Client: My minibinder covers a patch made mostly of loops on Endonuclease VIII from Gammaproteobacteria.

The target sequence: MPEGPEIRRAADKLEAAIKGEPLTDAWFAFPQLQPYQSLLIGQRVTHIATRGKALLTHFSGGLTLYSHNQLYGVWRVVDAGEQPASNRVLRVRLQTARKAILLYSASDIEMLTAEQVAHHPFLLRVGQMCWI

The starting binder: QNDFEEEMEEIFNFGYDFLDRMVDDDPSAEELRRVIDMVQNEFFRRLLRESRGSVSPEEIREYNRLFDAAIEEFYAVLRRLEQ

How does it sit there?

Consultant: Binder helices 1 and 3 lie across target L71 and Y72 and reach the loop running from A85 to V89. All structures and outcomes here are computed, not measured. Each mutant is compared with the parent, meaning the best design so far.

Client: Tell me whether the Y16F, A69E mutant gains or loses affinity.

Consultant: It gains predicted affinity and becomes the parent. In helix 1, F16 keeps the tyrosine's packing against target Y72, R88 and S105, so the hydroxyl looks dispensable. In helix 3, A69 only grazes target Y72, whereas the longer E69 hydrogen-bonds to target S107. Binder E62 and R65 also gain hydrogen bonds to target Q70. Either swap could be responsible.

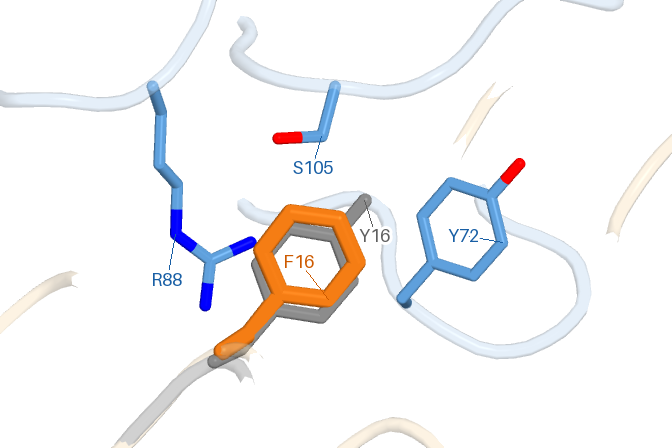
Y16F beside target Y72, R88 and S105, with the old side chain gray, the new one orange and target residues blue. Here and below, any dashes link polar atoms that lie close in one sampled model; the discussion ignores those that don't recur across predictions.

Client: Is V23E with L66R expected to enhance or reduce affinity?

Consultant: It is expected to reduce it sharply. In the parent, V23 rests on target A85 and S86, and L66 nestles against target Q70, L71 and Y72. The mutant cannot be placed reliably, so its contacts are unknown, but charges probably suit these close-packed sites poorly.

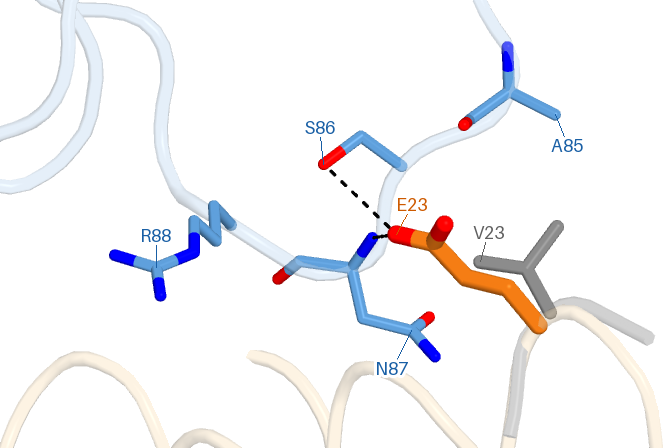
V23E near target A85, S86, N87 and R88.

Client: Does the F14Y, D26P mutant show enhanced affinity over the parent?

Consultant: No, predicted affinity is greatly diminished. Neither site has a lasting target contact, before or after. Binder M8 picks up packing on target L71, but R65 loses its hydrogen bonds to target Q70 and S107. Proline might constrain the loop after helix 1 and shift the helices.

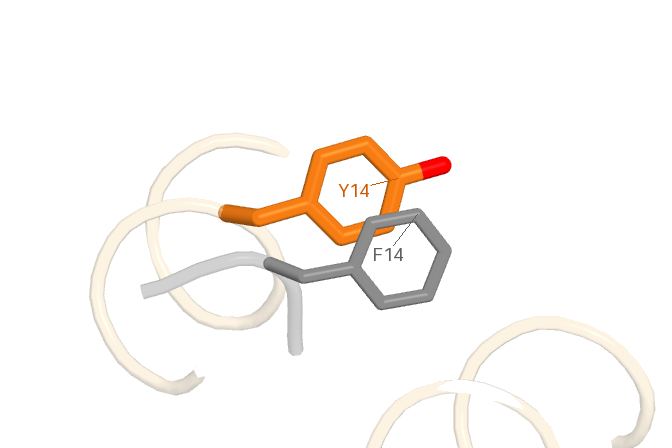
F14Y, with no target residue close enough to draw.

Client: Should I expect L19E with E69L to boost binding?

Consultant: No, expect a steep decline. The parent's L19 lies against target N87, with a backbone hydrogen bond too, and its E69 bonds to target S107. No dependable pose emerges for the mutant. Charging a packing residue and removing a hydrogen-bond acceptor could both hurt.

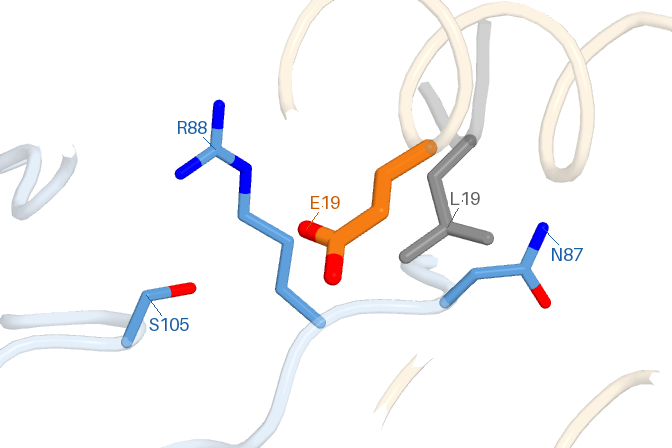
L19E overlaid on the parent's pose, near target N87, R88 and S105.

Client: Suppose someone swaps in E9Q, Q40K and R46E. Is that an upgrade?

Consultant: No, a large predicted downgrade, with the binder's placement uncertain. The parent's E9 touches target L71 and forms a salt bridge with target K53, which neutral glutamine cannot do. The other swaps alter charges on helix 2, away from the target, and the three effects cannot be separated.

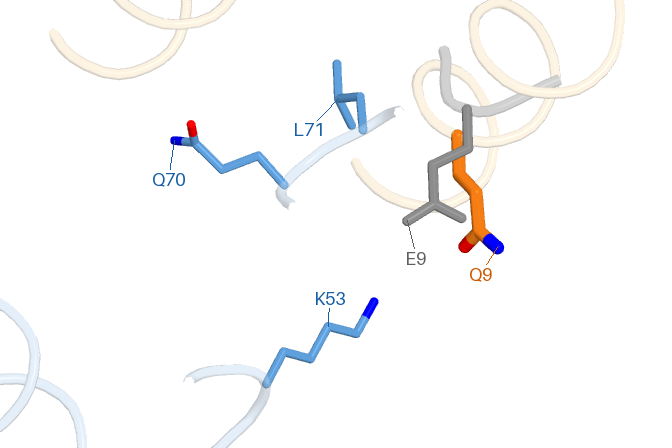
E9Q overlaid on the parent's pose, near target K53, Q70 and L71.

Client: Does combining E7A, E9Q and F14Y gain or lose affinity?

Consultant: It gains in the prediction, and all three helix 1 swaps join the parent. Q9 still packs against target L71 and trades the K53 salt bridge for a hydrogen bond to L71's backbone; its amide can donate one, unlike glutamate. Binder E5 also loses its bridge to target K53, while positions 7 and 14 stay off the interface. So neither E9Q nor F14Y is harmful in every setting, which casts suspicion on their earlier companions.

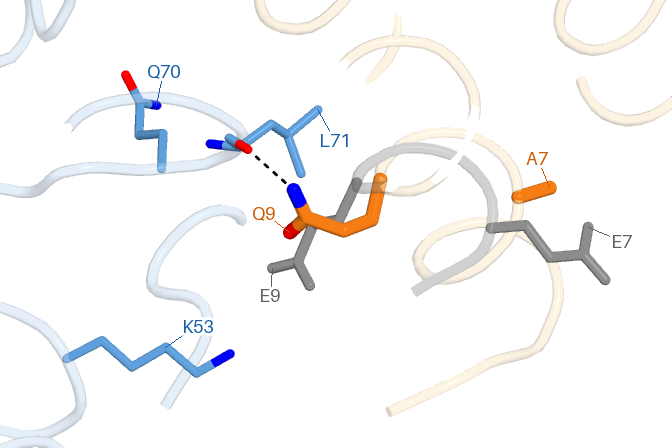
E9Q and E7A, with target K53, Q70 and L71.

Client: Should A29P, R46E and N64Q together be affinity-enhancing or affinity-reducing?

Consultant: Strongly reducing is the expectation, and no trustworthy pose results. A29 and R46 in binder helix 2 and N64 in helix 3 have no stable hold on the target, so contacts don't explain this.

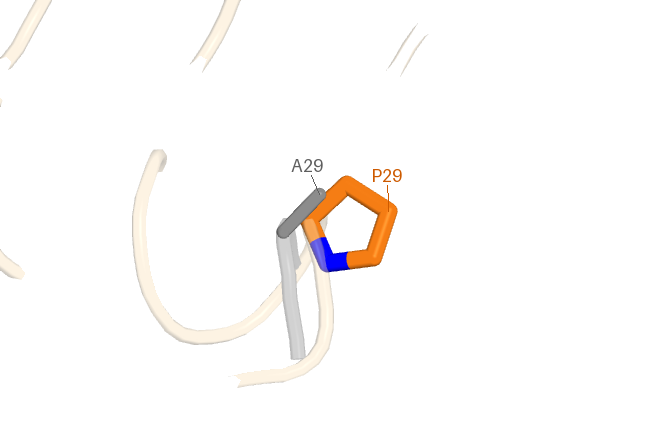
A29P overlaid on the parent's pose, with no target residue in range.

Client: Does the P27G, M38R, D68N mutant show enhanced affinity?

Consultant: No, modelled affinity is comparable, and the parent stays. These loop, helix 2 and helix 3 sites remain clear of the target and seem to tolerate the swaps. Binder V23 adds packing against target N87 without evident benefit.

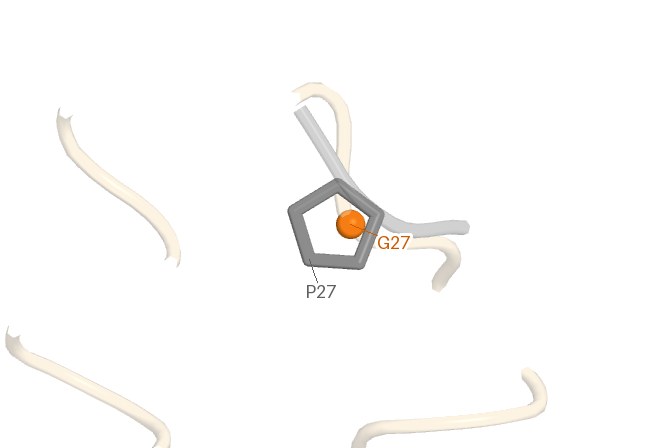
P27G, with no target residue near enough to show.

Client: Should I expect a boost from E62H with L66H?

Consultant: No, expect a large decline. In helix 3, H62 keeps the hydrogen bond to target Q70. H66 packs against target Q70 and Y72 and bonds to the latter, but lacks leucine's contact with L71. Binder R65 exchanges its bonds to target Q70 and S107 for a D108 salt bridge, and binder E5 regains target K53. Those bridges apparently cannot replace the lost nonpolar packing and hydrogen bonds.

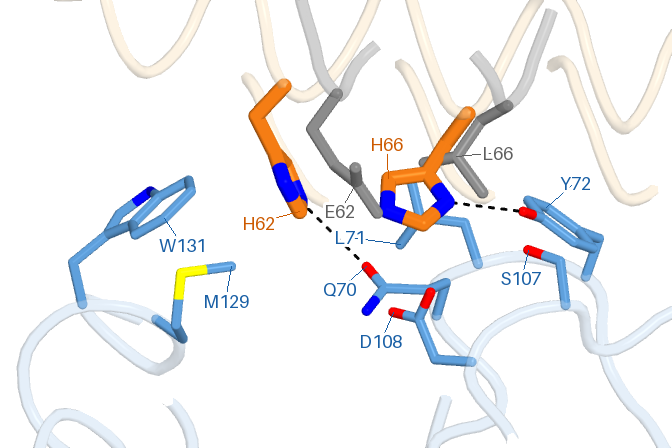
L66H and E62H among target Q70, L71, Y72, S107 and D108.

Client: Would just A29P and N64Q be an upgrade?

Consultant: No, a severe computed downgrade, again without a credible pose, so the damage doesn't require R46E. Neither site engages the target in the parent. Proline might disturb helix 2, but N64Q cannot be cleared.

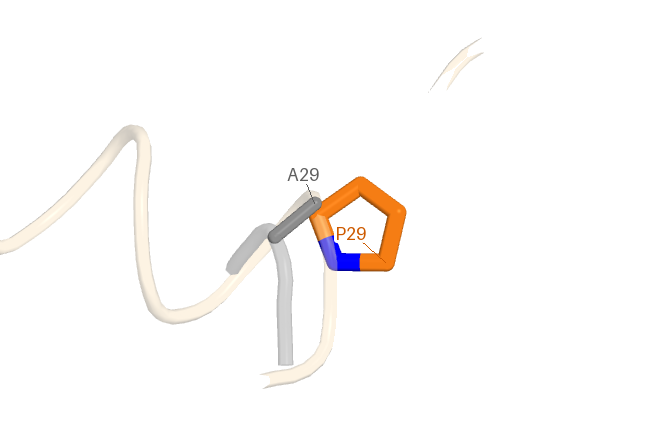
A29P superimposed on the parent's pose, with no target residue nearby.

Client: Tell me whether N13Q with R65M gains or loses affinity.

Consultant: It loses a great deal of predicted affinity, and its placement is unclear. The parent's N13 merely brushes target L71, but its R65 hydrogen-bonds to target Q70 and S107. Methionine lacks arginine's donor groups, making R65M the likelier cause.

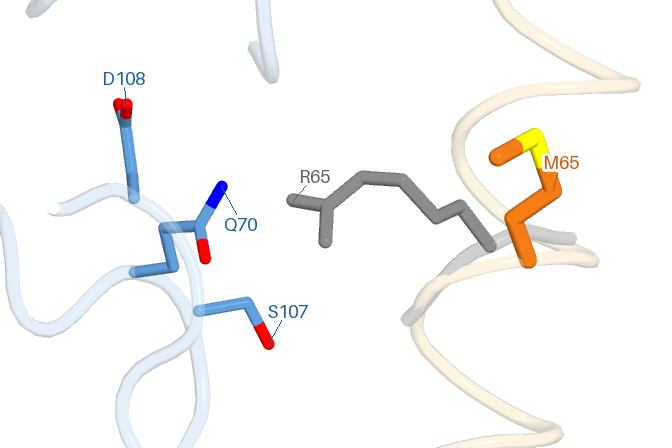
R65M beside target Q70, S107 and D108.

Client: Is E59I with A70Y expected to be enhancing or reducing?

Consultant: Expected to be heavily reducing, with no settled pose. In the parent's helix 3, E59 is free of the target, while little A70 sits against target Y72. A tyrosine ring probably cannot fit where that methyl group does.

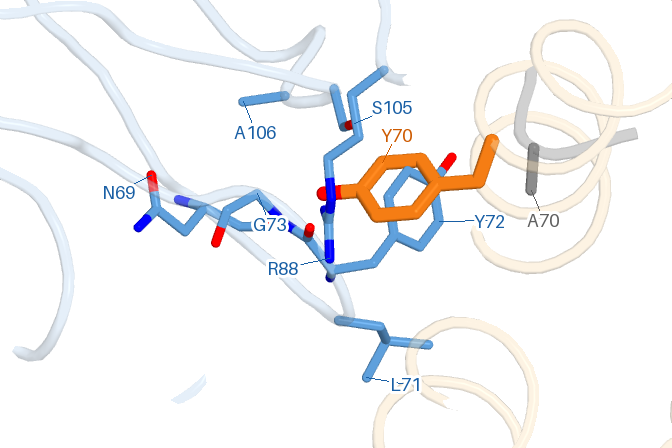
A70Y overlaid on the parent's pose, near target L71, Y72, G73 and S105.

Client: Does the M8Y, E62K mutant improve on the parent's affinity?

Consultant: No, computed affinity is much diminished, and the new contacts are unresolved. Binder M8 only skims target L71, and binder E62 hydrogen-bonds to target Q70. Reversing that charge could disrupt the bond and repel the binder's own R65, though the bulkier tyrosine may also matter.

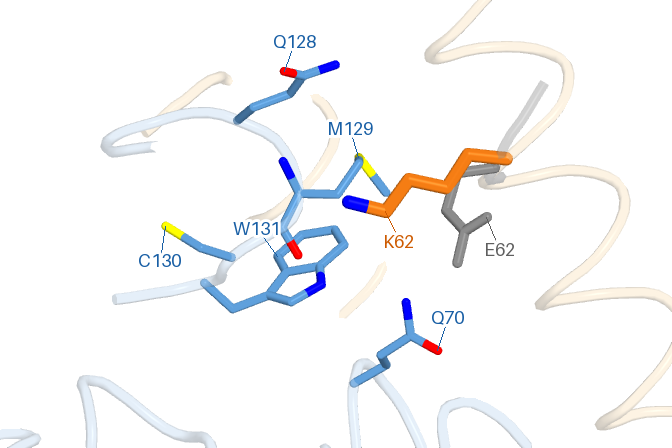
E62K overlaid on the parent's pose, near target Q70, M129 and W131.

Client: Are F12M, E69R and E73L likely to boost binding?

Consultant: No, expect a major decline, with no reliable pose. The parent's F12 covers target L71 and Y72, while its E69 now only grazes target Y72, R91 and S107. Binder E73 packs against target V89 and S105, hydrogen-bonding to the first's backbone and to the second. Leucine's side chain cannot make those bonds, and losing the aromatic ring may add to the cost.

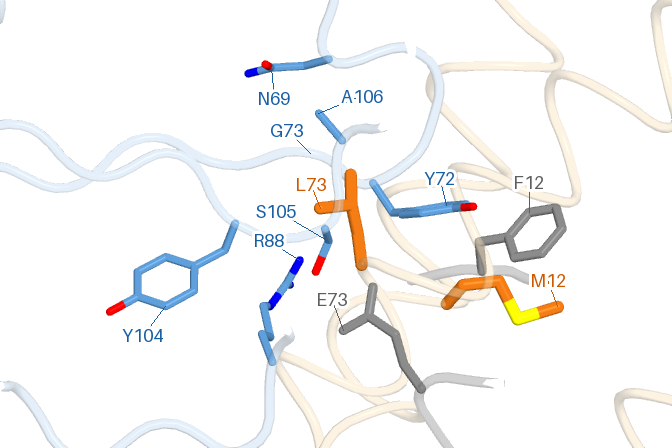
E73L and F12M overlaid on the parent's pose, near target Y72, R88 and S105.

Client: Suppose D26P, M38R and E50D go in. Is that an upgrade?

Consultant: No, a big predicted downgrade. None holds a target contact before or after, and binder E5 even regains its bridge to target K53, so contacts offer no explanation. D26P is suspect because both mutants carrying it fall badly, whereas M38R appears in a neutral one.

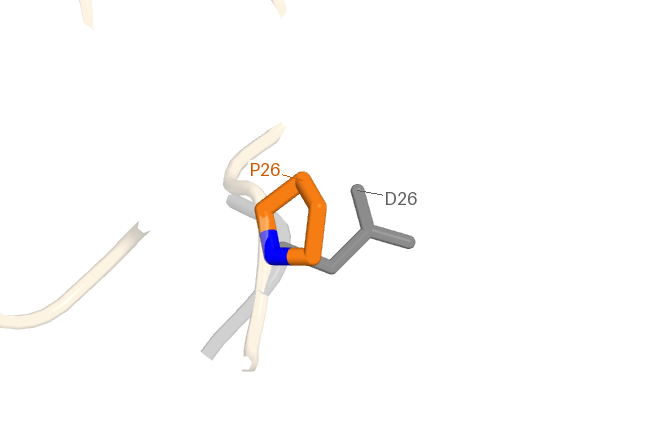
D26P, with no target residue within drawing distance.

Client: Does E58R with Y63W gain or lose affinity?

Consultant: It loses heavily in the prediction. Binder position 58 stays off the interface. Further along helix 3, Y63 touches both target L71 and W131, but W63 keeps only L71. Binder E62 and R65 lose their bonds to target Q70, and binder F16 leaves target S105. The larger ring may nudge the helices out of position.

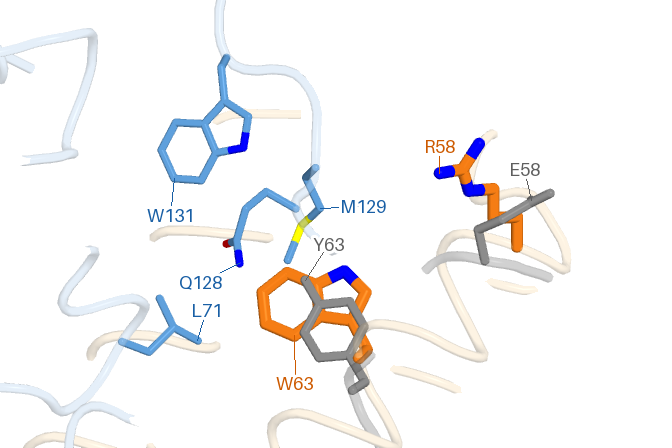
Y63W and E58R, with target L71, Q128, M129 and W131.

Client: Would R65Y, E69T and E73M enhance or reduce affinity?

Consultant: They are expected to reduce it greatly, leaving the pose in doubt. The parent's E69 makes little contact, but its R65 bonds to target Q70 and S107, and its E73 to target V89 and S105. Replacing both polar anchors plausibly loosens helix 3.

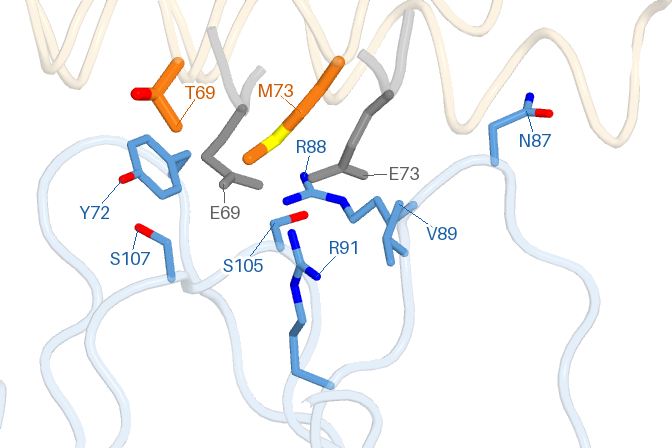
E73M and E69T near target Y72, V89, R91, S105 and S107.

Client: Does the E59Q, L66F, E73R mutant show enhanced affinity?

Consultant: No, modelled affinity is far lower, with no convincing placement. Binder position 59 lies outside the parent's interface. Phenylalanine may crowd leucine's site against target Q70, L71 and Y72, while arginine cannot accept hydrogen bonds from target V89 and S105 as glutamate can.

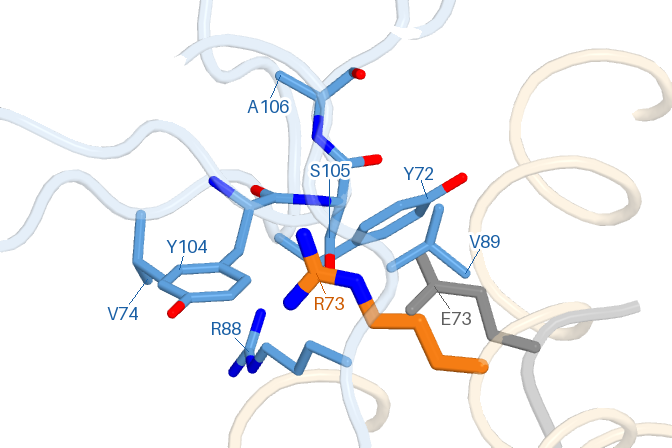
E73R overlaid on the parent's pose, near target Y72, R88, V89 and S105.

Client: Should I expect E58M with L66T to boost binding?

Consultant: No, expect a sharp decline, and the new contacts cannot be read. Binder E58 has no regular target partner, whereas L66 spans target Q70, L71 and Y72. Threonine is shorter, more polar and less suited to helices, so it probably fills that site poorly.

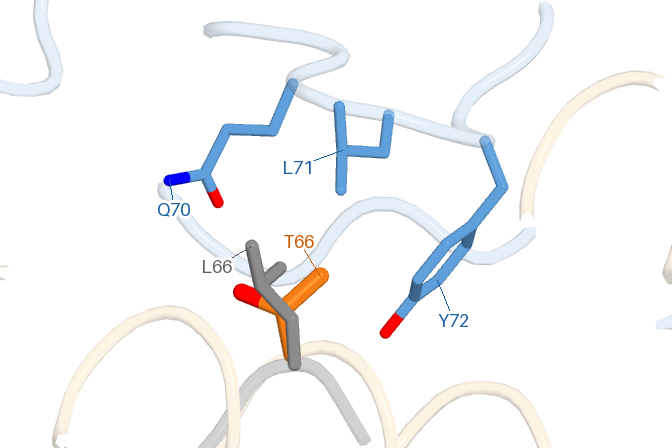
L66T overlaid on the parent's pose, beside target Q70, L71 and Y72.

Client: Which design comes out best overall?

Consultant: The one carrying E7A, E9Q, F14Y, Y16F and A69E. It is predicted to bind far better than the start, with a confidently modelled interface.

Its sequence: QNDFEEAMQEIFNYGFDFLDRMVDDDPSAEELRRVIDMVQNEFFRRLLRESRGSVSPEEIREYNRLFDEAIEEFYAVLRRLEQ

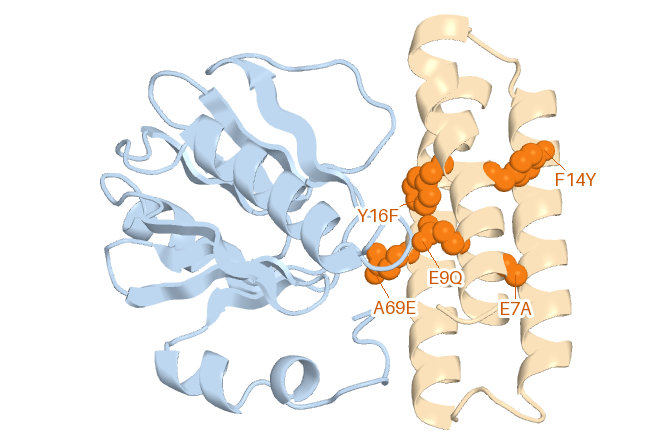
The whole final complex, with the target pale blue, the binder pale orange and side chains that differ from the start as orange spheres.

Client: What does this target want from a binder?

Consultant: The predictions favor a snug, largely nonpolar cover over target L71 and Y72: phenylalanines at binder 12 and 16, tyrosine at 63, leucine at 66 and a small alanine at 70. Binder L19, V23 and V77 pack along target A85 to N87, while binder R80 bonds to N87 and binder D20 pairs with target R88.

Around that core they favor well-placed hydrogen bonds: binder Q9 to target L71's backbone, E62 and R65 to target Q70, R65 to target S107, and E73 to target V89 and S105. Salt bridges to target K53 appear optional.

They disfavor mutants that replace binder L66, R65 or E73, enlarge 63 or 70, charge 19 or 23, reverse the charge at 62, or put proline at 26 or 29. Since every mutant combines swaps, each of these single-position lessons remains an inference.